Supplementary note: sequence changes in a nanobody modelled against a putative ovule protein from Solanum

The target was a putative ovule protein from Solanum, and the sequence studied may be one domain of it. Its leucine-rich repeats are a pattern common in plant proteins.

Target sequence: MVPKILSILQSFTLLYLFTATFASTEEANALLKWKATFKNQNNSLLASWTPSSNACRDWYGVICFNGRVNTLNITNSSVIGTLYDFPFSSLPFLKYLDLSMNNFSGTIPPEIGNLTNLVHLQLFNNKISGTIPPQIGH

The binder was a nanobody, a single antibody domain that reaches its target mainly through three loops, CDR1, CDR2 and CDR3. Residues of both chains are numbered sequentially along the sequences shown, not by an antibody scheme.

Starting nanobody, the first reference: QVQLQESGGGLVQPGGSLRLSCAASGSISDALDVGWYRQPPGKQREWVATIMSSGRILYADSVKGRFAISRDNAKNTVYLQMNDLKPEDTAVYYCNAMSPGGTSWGQGTQVTVSS

A model of the two together, with the target as the first chain:
């Protein structure tokens, strides 16, 4: 009885650690894929975004809550890019997104509606065009 | 909600020094990232330096080795020590504080480097 109960508790602990680690790695990798699409790869501010560093601790503009990305704020960071490859489905806990005062261009994809926890969005002073998708209200 | 006020700007000769202060009216705890930005005359606002909640410090290439950012939590204040000032450092300097609830900006302080 006791050895089996202890083994079950150890398995739950290992599964919890695995899922927490995997989720953090998934969010970091998704942001790195998005960064890789930027035209200016020598941005010294976003140089902190590396595979070898901890996104929640070491990445400029990234603030986490319970190990998940809660805030992404890279306002005024001289970024040249688009939102087409933004990882809308990979950041389910994102509440605060500020991309203002950069050189983002293109349109806002309807996938922005996948950010169901989003409560703050700032996109001003960019080169974004087109209509605001109705999916933003979700 | 954090309100920020910059101070310490002024007129200085090239090669001189100034220390800017960013004072907060609310908790400016270790959980906040605080940054300095500047807007040169006729140009867009640009990033200068950041002190992250983790204690990690980042600098723009143009100021590395000349500027130093620090945080004093007891005084709810972040400092920017600016040494070896150059005419191209002339700008309005702003601080900001980044928290999960959003970004707070100060009103700005003018720095003028002129002979």
């Amino acid at each position: 009885m006791v050895p089996k109960i202890l083994s079950i508790l150890q398995s739950f602990t290992l599964l919890y650690l695995f899922t927490a680690t995997f989720a953090s790695t998934e969010e970091a990798n998704a942001l790195l894929k998005w960064k890789a699409t930027f035209k200016n790869q020598n941005n010294s501010l976003l140089a902190s975004w590396t595979p070898s560093s901890n996104a929640c601790r070491d990445w400029y503009g990234v603030i986490c809550f319970n190990g998940r990305v809660n805030t992404l704020n890279i306002t005024n960071s001289s970024v040249i890019g688009t939102l087409y490859d933004f990882p809308f489905s990979s950041l389910p806990f994102l509440k605060y997104l500020d991309l203002s005062m950069n050189n983002f261009s293109g349109t806002i994809p309807p996938e922005i509606g996948n950010l169901t926890n989003l409560v703050h969005l700032q996109l001003f002073n960019n080169k974004i065009s087109g209509t605001i998708p109705p999916q933003i209200g979700h | 909600q954090v309100q920020l006020q910059e101070s310490g700007g002024g007129l200085v000769q090239p090669g001189g020094s100034l220390r800017l202060s960013c004072a907060a009216s609310g908790s400016i705890s270790d959980a906040l990232d605080v940054g300095w930005y500047r807007q040169p005359p006729g140009k867009q606002r640009e990033w200068v330096a950041t002190i992250m909640s983790s204690g990690r410090i980042l600098y723009a290439d143009s100021v590395k080795g000349r500027f130093a950012i620090s945080r004093d939590n007891a005084k709810n204040t972040v400092y920017l020590q600016m040494n070896d000032l150059k005419p191209e450092d002339t700008a309005v300097y702003y601080c900001n504080a980044m928290s999960p609830g959003g970004t707070s900006w100060g009103q700005g302080t003018q720095v003028t480097v002129s002979s």

The modelled site on the target combined several surfaces. R57 and D58 offered charge and exposed backbone, W59 and Y60 aromatic rings, L45 and I63 nonpolar surface, and N73 a polar side chain, with S48 and Y96 nearby. In the starting model, the binder's CDR2 covered the stretch from R57 to Y60: M52 lay against D58, W59 and Y60, the S54 side chain hydrogen-bonded to the backbone of R57, the R56 side chain did the same at D58, and L58 rested on S48 and Y60. In CDR3, M98 touched N73, P100 sat on I63 and Y96, and T103 hydrogen-bonded to N73. From the framework, Y37 hydrogen-bonded to Y60 and W47 lay on L45. Every structure and every judgement of binding given here was computed; nothing was measured in the laboratory.

The first variant carried R56E/L58D/P100R, two mutations in CDR2 and one in CDR3, and was predicted to bind worse than the reference, which was kept. R56 had been held at D58, L58 had covered S48 and Y60, and P100 had rested on I63 and Y96. The variant gave no trustworthy placement on the target, so its new contacts could not be read. One likely contributor was E56, which would put a negative charge near the negative D58, although the three mutations were not separated.

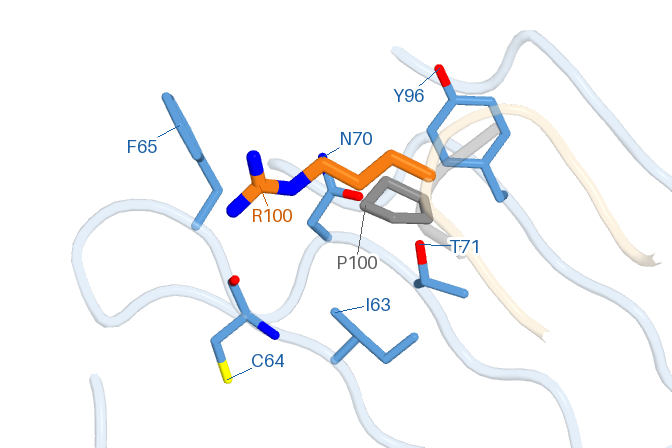
P100R laid onto the earlier design's pose, with the old side chain gray, the new one orange and target residues, including I63 and Y96, blue. The close-ups each come from a single predicted structure, whose polar contacts are dashed; the text counts only contacts that most of the models share.

The second variant joined M52H/L58S in CDR2 to M98W in CDR3. Its predicted binding was weaker, and the reference stayed in place. M52 had lain across D58, W59 and Y60, L58 on S48 and Y60, and M98 against N73; none of the replacements could be placed reliably. The small, polar S58 probably could not replace the nonpolar cover that leucine gave, but the shares of H52 and W98 remained unknown.

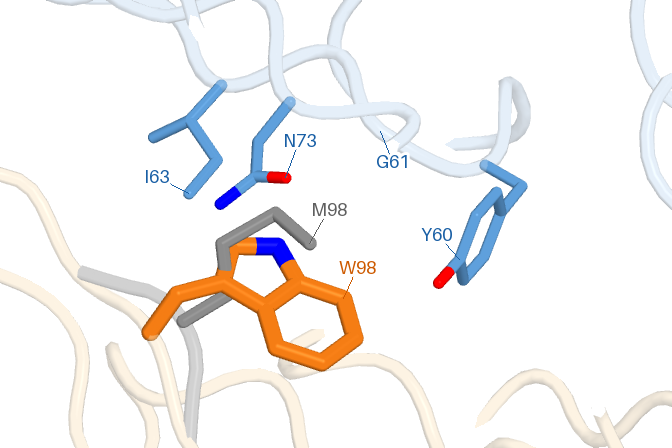
M98W laid onto the earlier design's pose, near target residues Y60, G61, I63 and N73.

The third variant, V34M/M52L/M98E, touched all three CDRs and was disfavored by the calculation, so nothing was carried forward. V34 in CDR1 had made no lasting contact with the target, whereas M52 had covered D58, W59 and Y60 and M98 had met N73. The model of the variant was too uncertain to show what replaced them. E98 may have been a burden, since it put a charge where a nonpolar side chain had been, but the result belonged to the whole set.

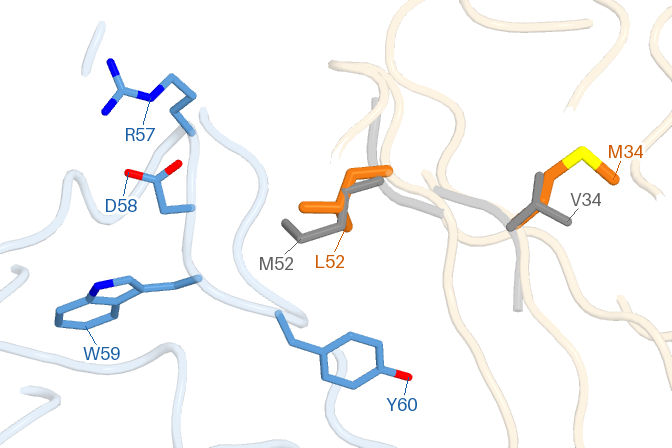
M52L and V34M laid onto the earlier design's pose, near target residues R57, D58, W59 and Y60.

The fourth variant combined M52Y/L58Y in CDR2 with P100S in CDR3, and it was a poorer predicted binder than the unchanged reference. The mutations replaced the M52 contacts with D58, W59 and Y60, the L58 contacts with S48 and Y60, and the P100 contacts with I63 and Y96. No dependable arrangement emerged for the new side chains. Serine at 100 would be expected to offer less nonpolar surface to I63 than proline, though the two tyrosines may also have mattered.

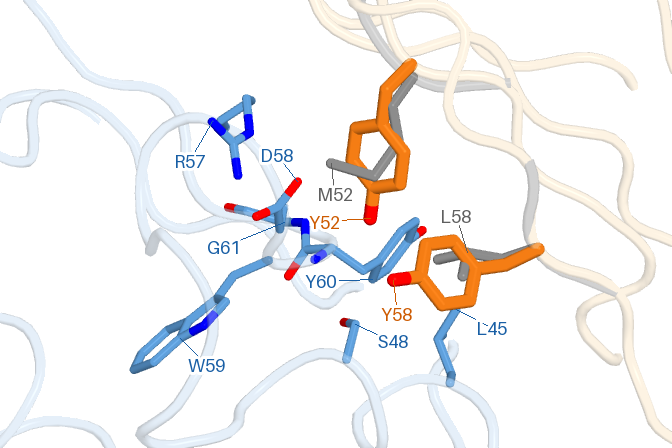
M52Y and L58Y laid onto the earlier design's pose, near target residues S48, D58, W59 and Y60.

The fifth variant, with L58R in CDR2 and P100T/G102E in CDR3, came out behind in the prediction, and the reference was again retained. L58 had rested on S48 and Y60 and P100 on I63 and Y96, while G102 had made no steady contact. The new contacts could not be resolved. R58 plausibly hurt by bringing a charge to a spot that leucine had filled with nonpolar surface, but the variant did not isolate it.

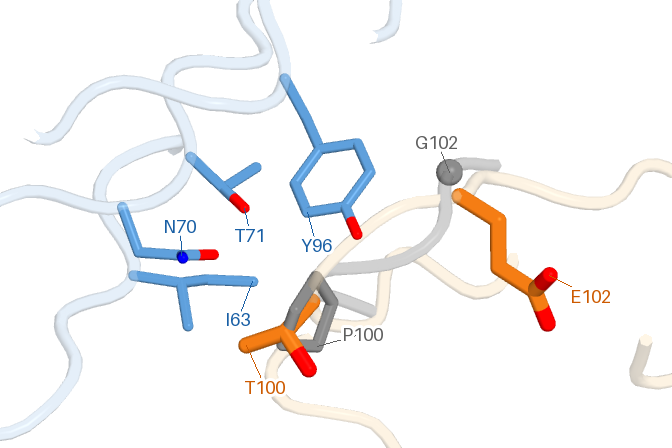
P100T and G102E laid onto the earlier design's pose, near target residues I63, N70, T71 and Y96.

The sixth variant carried the single mutation M98L in CDR3. It was favored by the calculation and became the new reference. L98 kept the contact with N73 that M98 had made, and nearby T103 gained a contact with T75. Leucine is nonpolar and close to methionine in size, which may be why the original contact survived. As the only mutation, M98L could be credited with the gain.

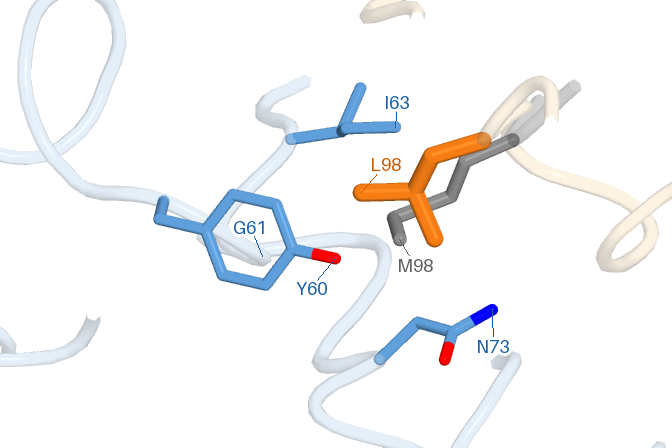
M98L near target residues Y60, G61, I63 and N73.

The seventh variant added L32H/D33F, neighbouring mutations in CDR1, and was predicted to bind better; both were carried forward. Neither L32 nor D33 had touched the target steadily. In the new model H32 lay on I63 and F33 covered Y60 and G61, while T103 lost its contact with T75. The aromatic surface of F33 beside Y60 probably outweighed that loss, but the two mutations were not tested apart.

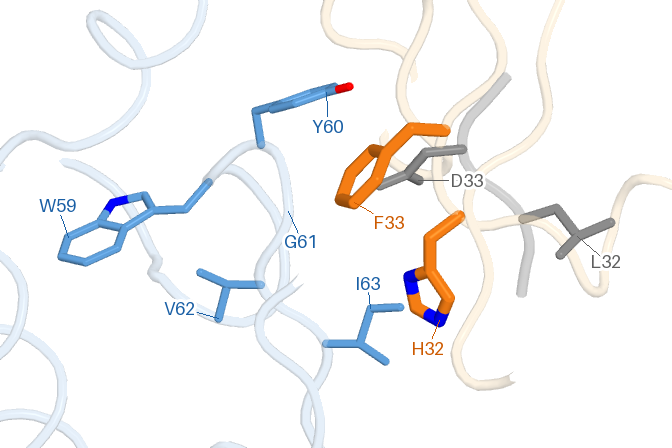
D33F and L32H near target residues W59, Y60, G61, V62 and I63.

The eighth variant, M52F in CDR2, came out ahead in the prediction and replaced the reference. M52 had by then been resting on D58 and Y60; F52 covered both and W59 as well, and R56 also came to lie against D58. A larger, fully nonpolar aromatic ring seems well matched to this partly aromatic surface. Here too the mutation stood alone, so the improvement was its own.

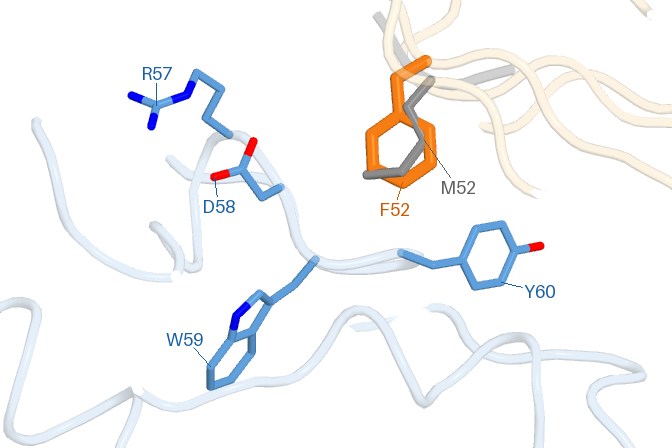
M52F near target residues R57, D58, W59 and Y60.

The ninth variant changed CDR1 again, with H32Y/F33N, and its predicted binding was far weaker. The reference kept H32 and F33. H32 had rested on I63, and F33 had spread over W59, Y60, G61, V62 and I63, while the variant had no reliably modelled interface. The small, polar N33 could not supply the aromatic surface of phenylalanine, a probable cause of much of the drop, though Y32 changed at the same time.

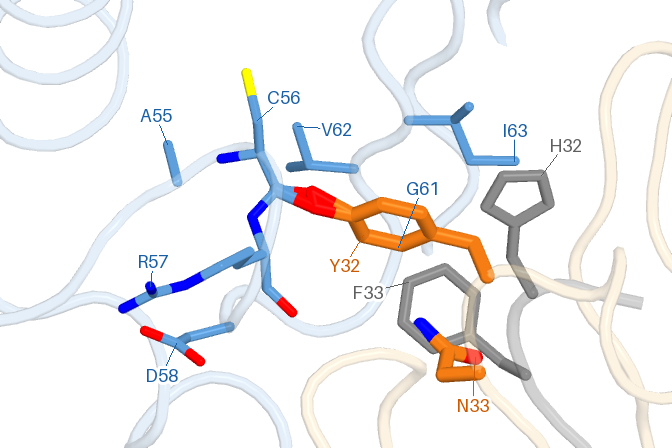
F33N and H32Y near target residues R57, D58, V62 and I63.

The tenth variant, H32Y/S53R/G102S, placed one mutation in each CDR and was a much worse predicted binder, leaving the reference as it was. Only H32 had held a firm contact, with I63. S53 had none, and G102 merely grazed N73. Where the new side chains would settle was unclear, and the earlier contacts did not account for so large a fall.

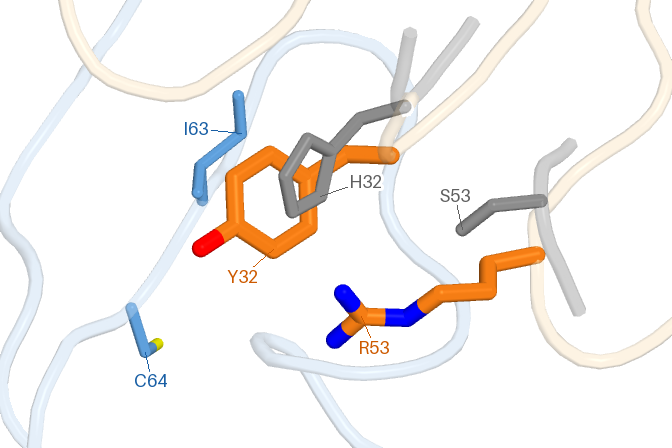
H32Y and S53R near target residues I63 and C64.

The eleventh variant replaced three CDR2 residues, F52H/R56Y/L58I, and was strongly disfavored by the calculation; none was adopted. F52 had covered D58, W59 and Y60, the R56 side chain had hydrogen-bonded to the backbone of D58 and lain against that residue, and L58 had only lightly touched L45, S48 and Y60. The variant yielded no secure placement. Losing the positive charge of R56 beside D58 probably contributed, but F52H and L58I could not be excluded.

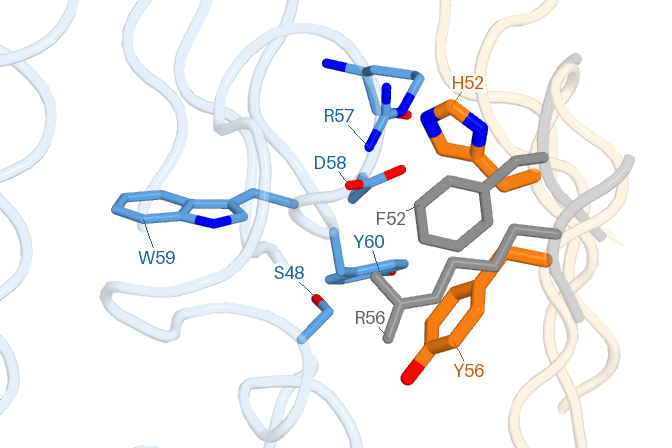
F52H and R56Y near target residues S48, R57, D58, W59 and Y60.

The twelfth variant carried A31D/H32Y in CDR1 and was predicted to bind worse than the reference, which remained unchanged. This time the contacts could be read. D31, where alanine had touched nothing, brushed I63; Y32 lost the steady contact with I63 that H32 had made; and R56 no longer lay against D58. A charged aspartate is a poor partner for nonpolar I63, which may have disturbed this corner.

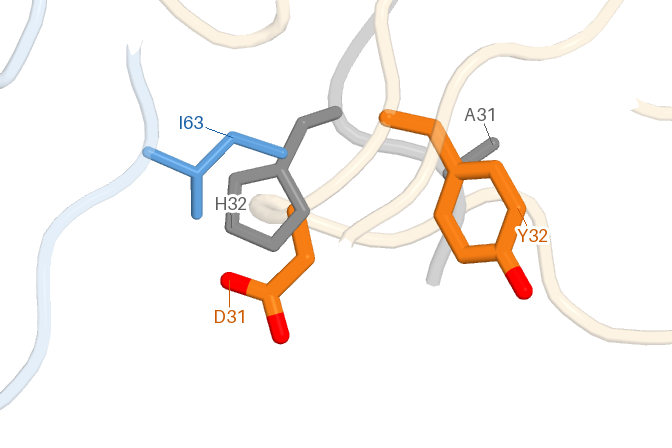
H32Y and A31D near target residue I63.

The thirteenth variant, S29N/A31S in CDR1 with G102S in CDR3, was a better predicted binder, and all three mutations entered the reference. Positions 29 and 31 made no steady contact before or after, and S102 grazed N73 just as G102 had. The contacts therefore did not explain the gain, and it could not be assigned to any one mutation.

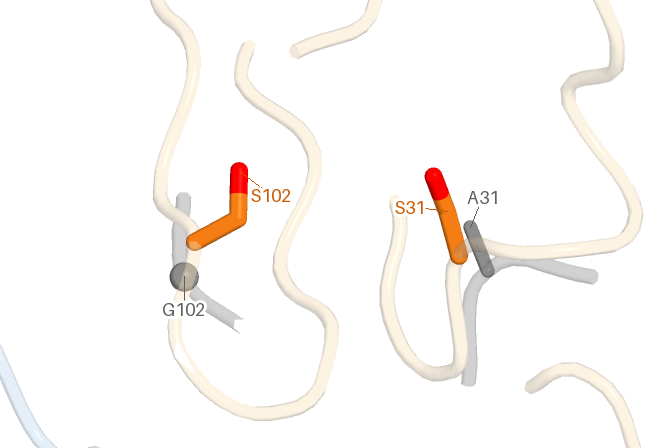
G102S and A31S, with no target residue close enough to be drawn.

The fourteenth variant, S31G/H32Y in CDR1 with L98M in CDR3, fell far behind in the prediction, so S31, H32 and L98 were kept. G31 brushed I63, but Y32 lacked the steady contact there that H32 had made. M98 met Y60 and N73 just as L98 had, and L58 lost its contact with S48. Less nonpolar cover over I63 may have played a part, yet these modest changes did not fully explain so large a drop.

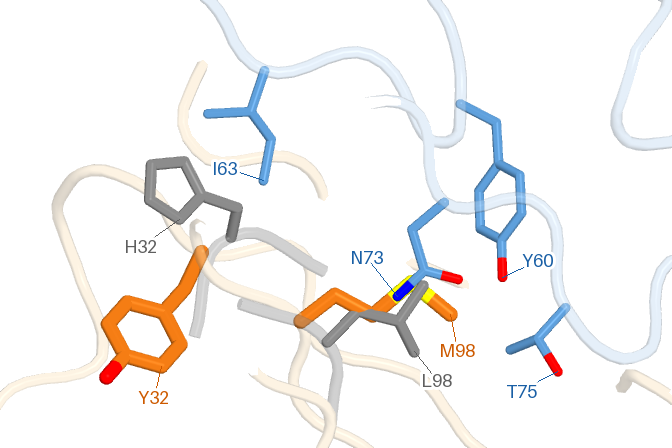
L98M and H32Y near target residues Y60, I63, N73 and T75.

The fifteenth variant combined H32Y in CDR1 with S53R/S54N in CDR2. Its predicted binding was stronger, and all three mutations were carried forward. Y32 took over the contact with I63, and R53, like S53, touched nothing steadily. S54 had by then only grazed R57, whereas the N54 side chain hydrogen-bonded to its backbone. That added polar contact is a plausible source of the gain, though the mutations were not separated.

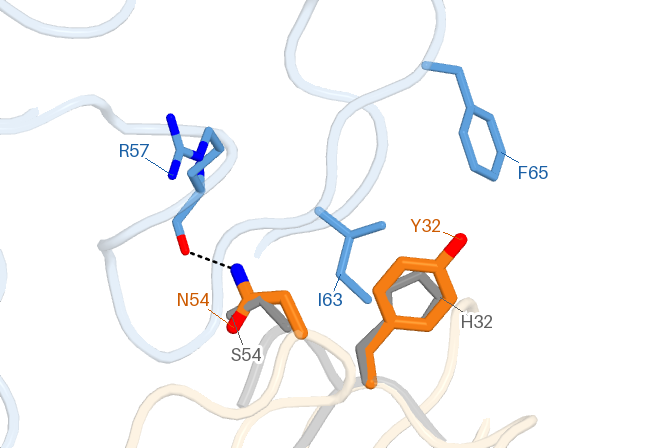
H32Y and S54N near target residues R57, I63 and F65.

The fifteenth variant was the overall best, and was predicted to bind far better than the starting nanobody. It combined S29N, A31S, L32Y, D33F, M52F, S53R, S54N, M98L and G102S.

Best design: QVQLQESGGGLVQPGGSLRLSCAASGSINDSYFVGWYRQPPGKQREWVATIFRNGRILYADSVKGRFAISRDNAKNTVYLQMNDLKPEDTAVYYCNALSPGSTSWGQGTQVTVSS

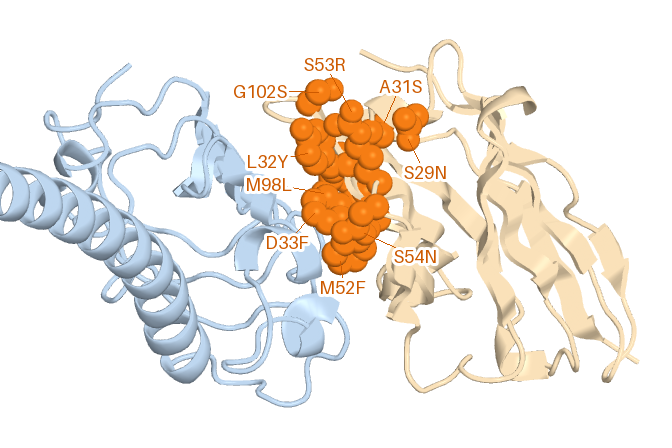
The whole final complex, with the target pale blue, the binder pale orange and the side chains that differ from the start shown as orange spheres.

Taken together, the predictions favored a binder that set aromatic and nonpolar side chains over Y60 and its neighbours and kept polar or charged groups for the edges. At position 52, phenylalanine improved on methionine by itself, while histidine, leucine and tyrosine appeared only in weaker combinations. Phenylalanine at 33 served the same surface, and the variant that replaced it with asparagine fell sharply. Arginine at 56 suited D58, with a salt bridge in the best model; glutamate and tyrosine there both belonged to losing sets. Asparagine at 54 was favored for reaching the backbone of R57, though only as part of a group.

Leucine at 98 was preferred to methionine when tested alone, and tryptophan and glutamate there came with losses. Leucine at 58 and proline at 100 were never improved upon: every set that changed either was weaker, so keeping them was the safer choice, without proof that each change was harmful. Position 32 called for a side chain that rests on I63. Histidine and tyrosine both could, but tyrosine succeeded only in the last combination, so its value seemed to depend on its surroundings. The framework residues Y37 and W47, along with T50 and T103, held contacts throughout the best model and were never varied. What the predictions advised against was a negative charge near D58, or polar replacements where the binder covers Y60 and I63.